The target is a FAS1-like dehydratase domain-containing protein, possibly a single domain of it. Its site consists of an exposed strand edge and the helices and loops beside it.

Target sequence: MALDPSVVGTIIPGHEALVEPGRLRFFAQAIGETNPIYGDVEAAKAAGHRDLVVPPTFLFCLDMEKPDPFALVRSLKIDMRYVLHGEQSFEYHALAYAGDTLAYNGKVTDVYSKKNGALDFLVRTAEVTRDGELIARLTNTLVVRNPKAQK

Starting minibinder, 67 residues: RKARVELVGESRRGDVATKTFRYTGFSLADLRRLASRRRLLRAAAAVGPIDTDPFEPSTRPSVEVEV

In silico complex, binder last:
Amino acid sequence: MALDPSVVGTIIPGHEALVEPGRLRFFAQAIGETNPIYGDVEAAKAAGHRDLVVPPTFLFCLDMEKPDPFALVRSLKIDMRYVLHGEQSFEYHALAYAGDTLAYNGKVTDVYSKKNGALDFLVRTAEVTRDGELIARLTNTLVVRNPKAQK
Amino acid sequence: RKARVELVGESRRGDVATKTFRYTGFSLADLRRLASRRRLLRAAAAVGPIDTDPFEPSTRPSVEVEV
Repeated sequence: MALDPSVVGTIIPGHEALVEPGRLRFFAQAIGETNPIYGDVEAAKAAGHRDLVVPPTFLFCLDMEKPDPFALVRSLKIDMRYVLHGEQSFEYHALAYAGDTLAYNGKVTDVYSKKNGALDFLVRTAEVTRDGELIARLTNTLVVRNPKAQK
Repeated sequence: RKARVELVGESRRGDVATKTFRYTGFSLADLRRLASRRRLLRAAAAVGPIDTDPFEPSTRPSVEVEV
């Protein structure tokens, strides 16, 4: 299934996510992060932060908390068996903290093909804001294999 | 089975830092399963090696993840 170039610009329904301290602590533990600024509020304040600091890739976990994180793939009739999570890019502008409410607003920013249509690429970019301030831009590339293109 | 997350791009320009990760061995179905409510933290580990400060050079260029 070839991706239609007109998909570029498709708005991905936005959502908000509250940064909960319990999730931050659990995330830091799961990734082996021992710096106390991610789990101890007093340590974070002693280091000059106003609250627990959000680790960099946690922003992707909050992106996945939208009500239907696979709606776009399904609407494009893409068979999930042939989809790979290819790349994730983070453009960081500021730190986020426990207690922040982060707004996610994304869109499809590119589609292209390689290997004579054997691989399609779907690129999505989300802006993450706090009260209108840009915190980060997240860019995700999914790779879709097309088995029928192998003649 | 094991999958891999690899830092493949890293730059700093003024107050903006960019880090790019490439995933090998992760299907979307795997990511969907890892992103379930009870596996959110495993999904976090699957999204990349984590340094404490996004504005500093990374010290962990790759990590293997059980999927």

Nothing here is measured experimentally: all structures and binding effects are computational predictions.

The binder's second strand and the following loop form backbone hydrogen bonds along target H85 to Y92. Binder helix 1 rests against target F70 and M80, helix 2 faces target F27, T57 and F60, and a later loop covers target Y92 to L95. Each mutant is compared with its parent, the best design so far.

## Mutant 1

Introduced into this binder, F26→L + A29→E is a predicted improvement for binding. In the loop after strand 2, L26 keeps the backbone hydrogen bond to target H85 and adds packing against it. Position 29, in helix 1, only grazes target M80 before and after. The contacts suggest that leucine fits well, but neither substitution is tested alone. Both carry forward.

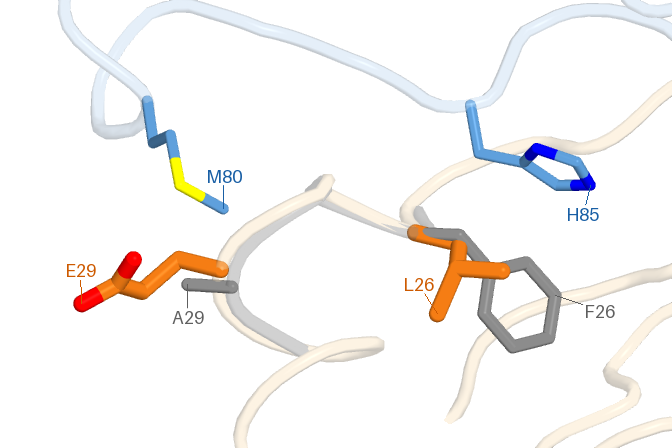
F26→L + A29→E near target M80 and H85, with old side chains gray, new ones orange and target residues blue. Here and below, any dashes link polar atoms that lie close in one sampled model; only those that persist from model to model count as bonds in the text.

## Mutant 2

The computed outcome of R32→L + P49→E for engagement of the target is a loss. R32 in helix 1 lies against target F70 and M80, whereas leucine reaches only F70. In helix 2, position 49 goes from no stable contact to brushing target I31. Arginine's long hydrocarbon stem may be useful for its reach. The parent stays.

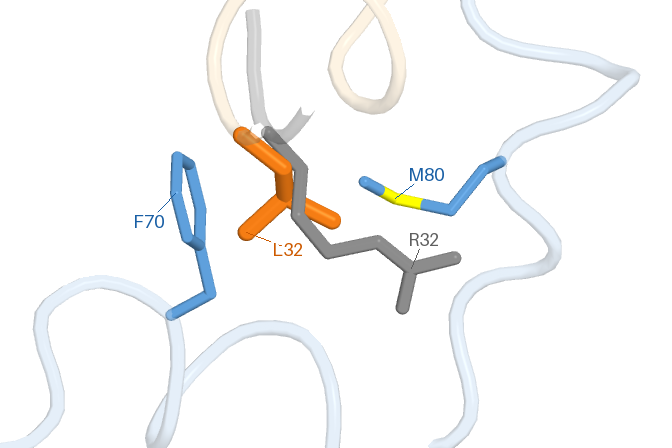
R32→L beside target F70 and M80.

## Mutant 3

For binding to the target, Y23→F + R32→A + L40→P + L41→P is predicted to be harmful. In strand 2, F23 keeps its backbone bond to target G86 but loses packing with G86 and E87, and A32 gives up target M80. Between the binder's helices, P40 loses target M64 and E65, while P41 trades target F26, F27 and F58 for A30. Proline restricts the backbone and has less reach than leucine, which plausibly costs this loop its fit.

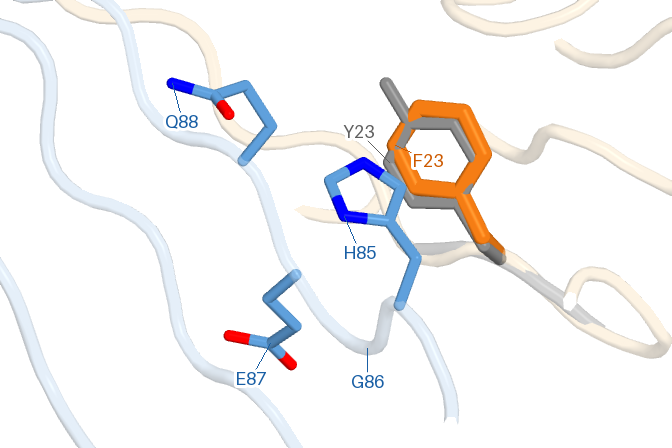
Y23→F along target H85 to Q88.

## Mutant 4

A17→V + Y23→F + L40→P + L41→P greatly weakens predicted affinity for the target. V17 preserves the strand's backbone bond to target Y92, but F23 retains only its bond to target G86. P40 moves to target F26, and P41 has no lasting partner. The whole binder shifts, separating L26 from target H85 and L28 from target V73. The prolines are again suspects, though never tested by themselves.

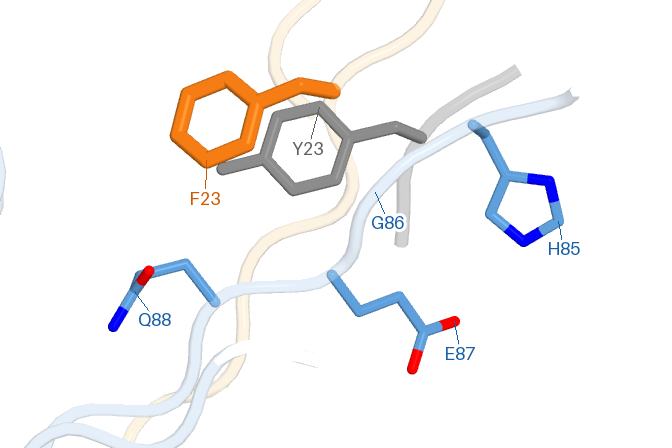
Y23→F with target H85, G86, E87 and Q88.

## Mutant 5

The Y23→F + V47→L variant is modelled to engage the target less strongly than the parent does. In helix 2, leucine replaces a glancing contact with target T57 by packing against target F60. F23 again loses packing with target G86 and E87, and binder T20 also parts from target E87. The new hydrophobic contact apparently falls short of compensating, although either substitution could be responsible.

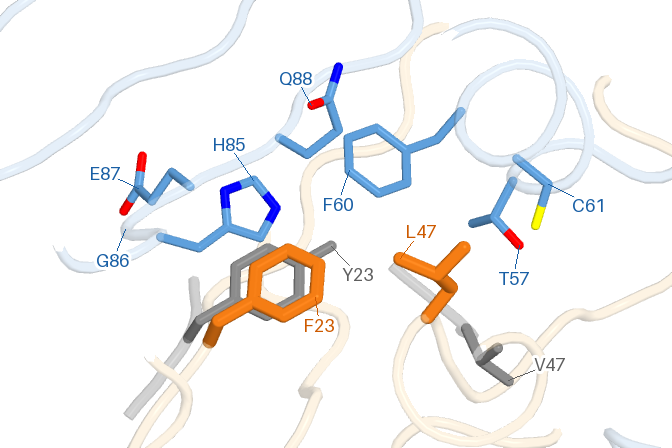
Y23→F + V47→L among target T57, F60, C61 and H85 to Q88.

## Mutant 6

In this binder, F21→Y + F55→M is a large setback for predicted binding. Y21 in strand 2 keeps its contacts with target Q88 and F90 and adds T57. In the late loop, M55 holds target Y92, H93 and A94 but loses L95. These modest changes hardly explain so large a drop. Burying a hydroxyl at 21 or removing the flat ring at 55 could contribute.

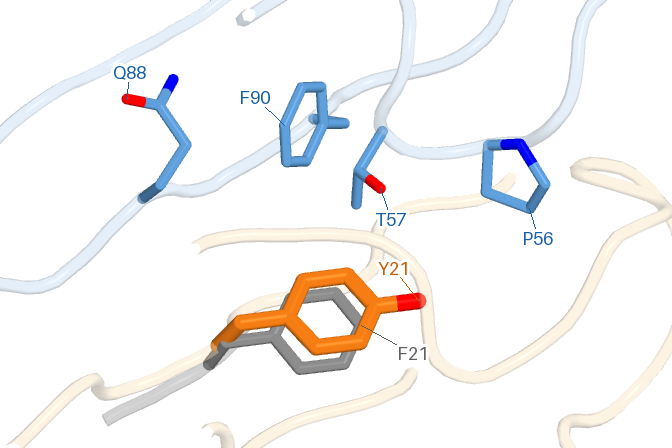
F21→Y near target P56, T57, Q88 and F90.

## Mutant 7

The predicted outcome of R32→I + A46→V is essentially no change in engagement. I32 keeps target F70 and exchanges M80 for M64, so one methionine contact may stand in for another. Position 46 in helix 2 has no consistent partner with either side chain. Elsewhere, binder L41 gains target A30 while L28 loses target V73. Neither substitution is kept.

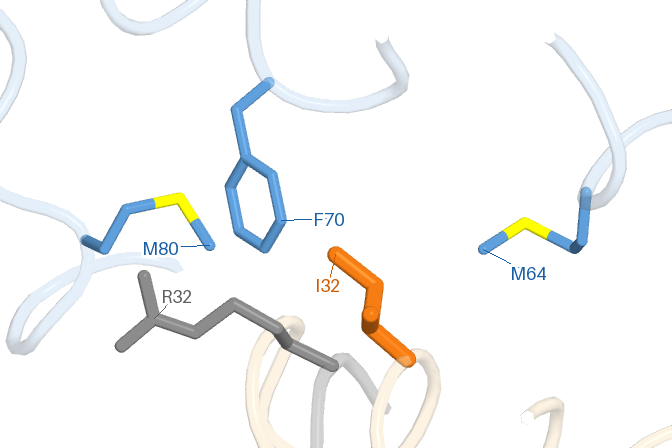
R32→I amid target M64, F70 and M80.

## Mutant 8

For modelled binding, Y23→F + A44→F is about neutral. F23 no longer packs with target E87 and Q88. In helix 2, A44 only skims target T57, F60 and C61, whereas phenylalanine settles against target F60. Binder D51 gains target P56, and binder R37 meets target R23, bringing like charges together. Gains and costs may cancel, and the parent stays.

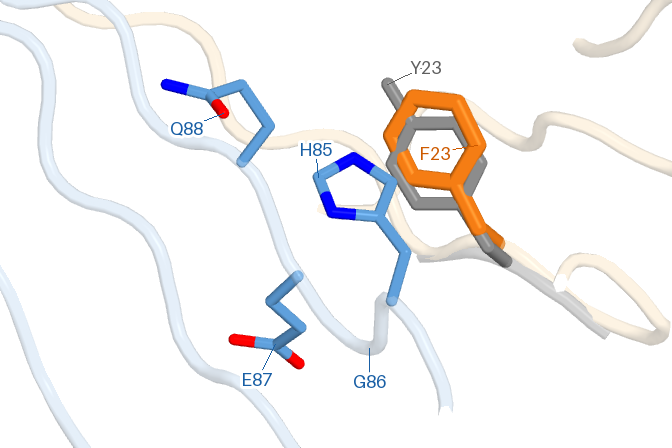
Y23→F beside the target strand from H85 to Q88.

## Mutant 9

S27→F + A44→W weakens computed affinity for the target. Loop residue 27 leaves its light contacts with target V83 to H85 for target F60, while W44 presses against target F27, T57, F58 and C61. Binder Y23 loses packing with target H85 and Q88, although new hydrogen bonds form to target L84 and N140. Accommodating two large rings probably disturbs the fit along the strand.

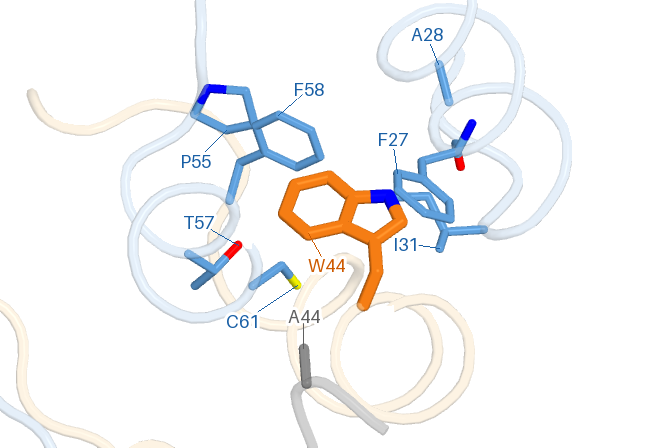
A44→W near target F27, T57, F58 and C61, with the old binder laid onto the new pose.

## Mutant 10

The V16→D + F55→Y variant is predicted to engage the target far less strongly than the parent. In the parent, V16 in strand 2 lies against target E91 and H93, and F55 covers target Y92 to L95. The mutant cannot be placed reliably, so its contacts are unknown. Repulsion between aspartate and target E91 is one possibility, and a poorly accommodated hydroxyl at 55 is another.

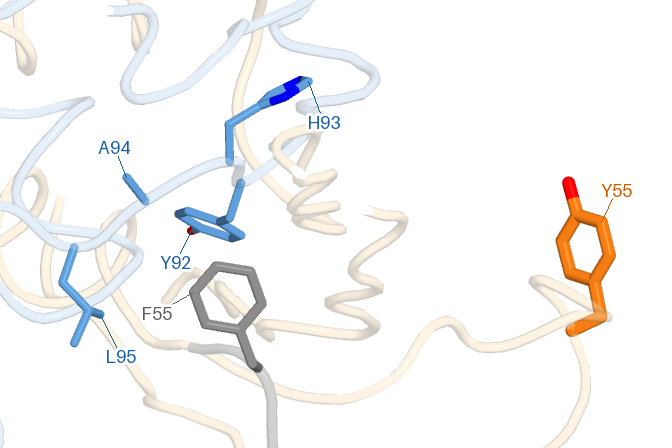
F55→Y by target Y92 to L95, with the mutant laid onto the parent's pose.

## Mutant 11

Introduced together, L40→I + T52→I is a setback for expected binding. L40 packs with target M64 and E65, but isoleucine only brushes target R23, C61 and E65. In the late loop, I52 gains packing with target I37, Y38 and V53 while losing the backbone hydrogen bond to Y38. These losses may outweigh the gains, which include a salt bridge from binder R60 to target E33.

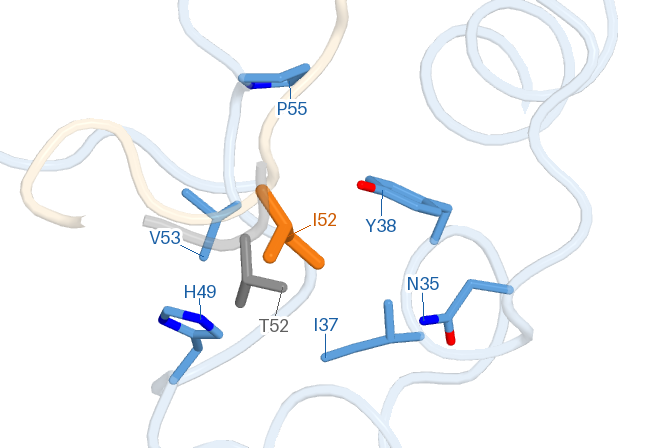
T52→I near target I37, Y38 and V53.

## Mutant 12

The modelled outcome of L26→F + R42→A + A46→S + I50→F is a loss of engagement. F26 keeps both the bond and the packing with target H85. In helix 2, position 42 still grazes target A30 and position 46 remains free. The clearest difference is that I50 rests on target I31 while F50 finds no stable partner, suggesting that the ring fits poorly there.

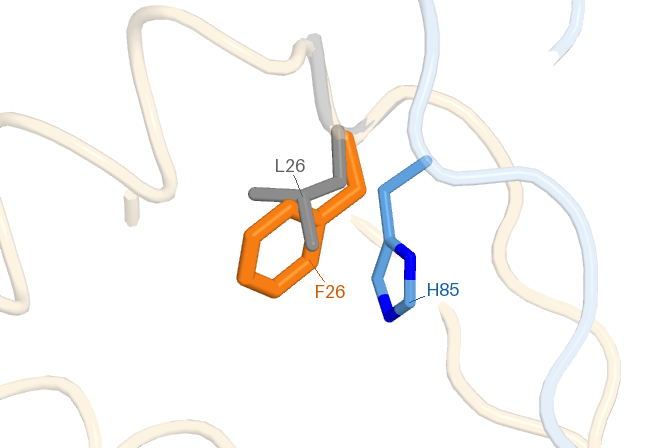
L26→F beside target H85.

## Mutant 13

For binding to the target, Y23→F + L41→N + V47→M + F55→W is predicted to be beneficial. Where valine only skims target T57, M47 nestles among target T57, F60, Q88 and F90. Its long, flexible chain seems suited to the space between the target's helix and strand. N41 moves to target F60 and C61, and binder L40 takes over target F26 and F27.

W55 covers the same target stretch as phenylalanine, Y92 to L95, and F23 keeps its packing with target H85 and its bond to G86. Methionine is an attractive explanation, but the gain belongs to the set. All four substitutions carry forward.

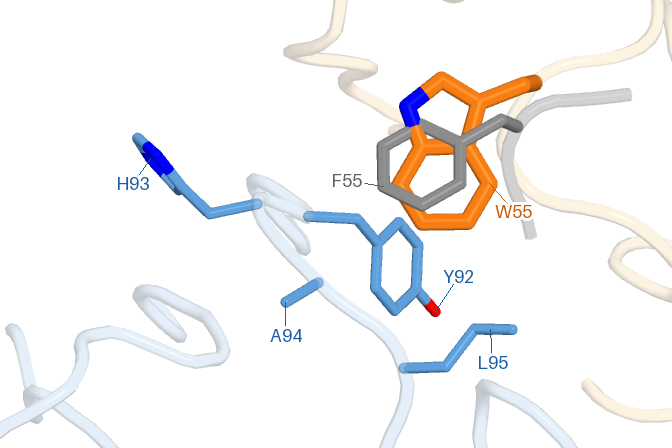
F55→W against target Y92, H93, A94 and L95.

## Mutant 14

F23→Y + L31→F + R38→V + G48→N lowers predicted affinity. Y23 regains packing with target G86 to Q88, F31 in helix 1 exchanges target H85 for F70, and loop position 38 stays out of contact. In helix 2, N48 lies against target F27, T57 and F60 but lacks glycine's backbone hydrogen bond to T57. Binder K19 also loses its bond to target S89, and L40 leaves target F27 and A30. The added bulk may unseat these contacts.

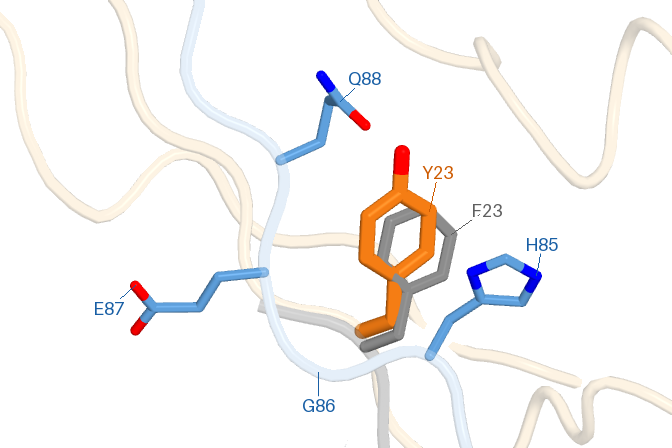
F23→Y along target H85 to Q88.

## Mutant 15

The P49→E + D51→S variant is computed to engage the target more strongly than the parent does. E49 packs with target I31 as proline does. Loop residue S51 only grazes target T57, giving up aspartate's packing and its hydrogen bond to target Y92. Next door, binder T52 swaps its bond to target Y38 for one to E33, and binder E29 gains target R81.

The benefit may therefore be indirect, with the loop resettling once proline is gone. P49→E also appears in the unsuccessful mutant 2, so it is no guarantee of a gain. Both substitutions carry forward.

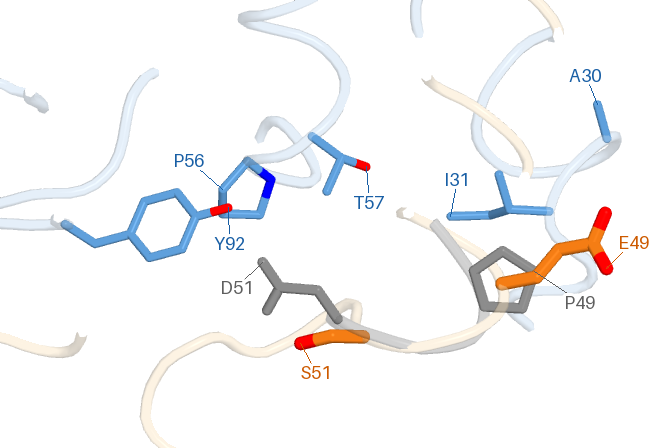
P49→E + D51→S near target I31, T57 and Y92.

## Mutant 16

Introduced into this binder, R22→L + F23→Q + E29→Q + T52→Y is a large predicted setback for binding. In strand 2, L22 touches target G86 but forfeits the salt bridge to E87, while Q23 keeps the parent's contacts. Q29 loosens from target M80 and R81. Y52 still lies against target E33 and Y38, without the hydrogen bond to E33. Losing several matched polar interactions at once is a likely cause.

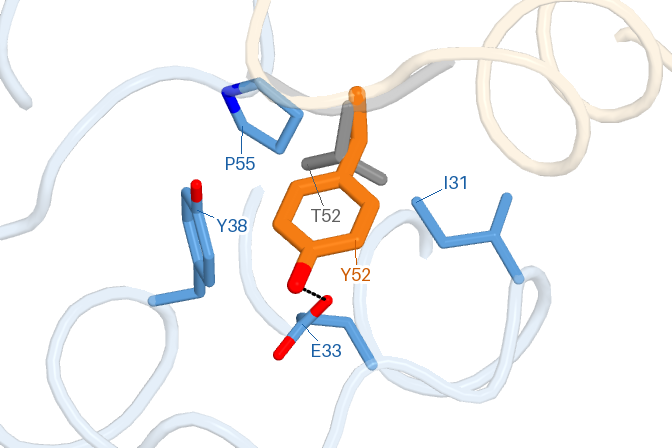
T52→Y near target I31, E33, Y38 and P55.

## What the target favors

The best design is mutant 15, predicted to bind far better than the start. It carries Y23→F + F26→L + A29→E + L41→N + V47→M + P49→E + D51→S + F55→W.

Final sequence: RKARVELVGESRRGDVATKTFRFTGLSLEDLRRLASRRRLNRAAAAMGEISTDPWEPSTRPSVEVEV

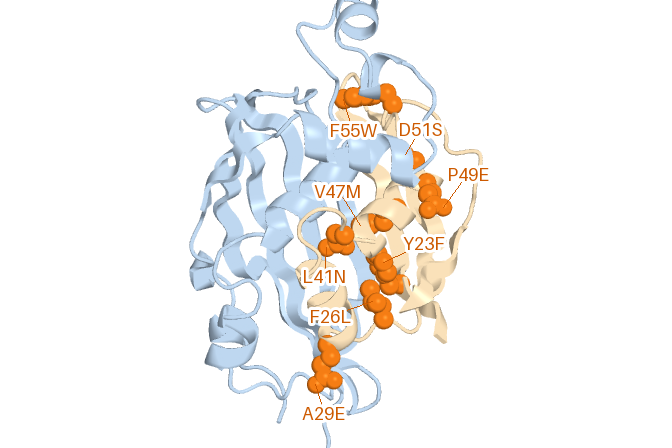
The final complex, with the target pale blue, the binder pale orange and side chains that differ from the start as orange spheres.

The predictions favor a binder whose residues 17 to 26 pair by backbone with target H85 to Y92. Along this stretch they favor nonpolar V16 beside target E91 and H93, F21 against target F90, and positively charged R22 opposite target E87. Either tyrosine or phenylalanine can serve at 23.

Around the strand, they favor hydrophobic packing with enough reach: L28 and the stem of R32 on target F70 and M80, L40 on target F26 and F27, flexible M47 between target F60 and F90, and phenylalanine or tryptophan at 55. Polar contacts complete the fit, with E29 near target R81, the G48 backbone bonded to target T57, and the small, polar T52 bonded to target E33.

They disfavor designs with prolines at 40 and 41, an acid at 16, leucine at 22, methionine or tyrosine at 55, or added bulk at 27, 48, 50 or 52. Every mutant combines substitutions, so each of these preferences remains an inference.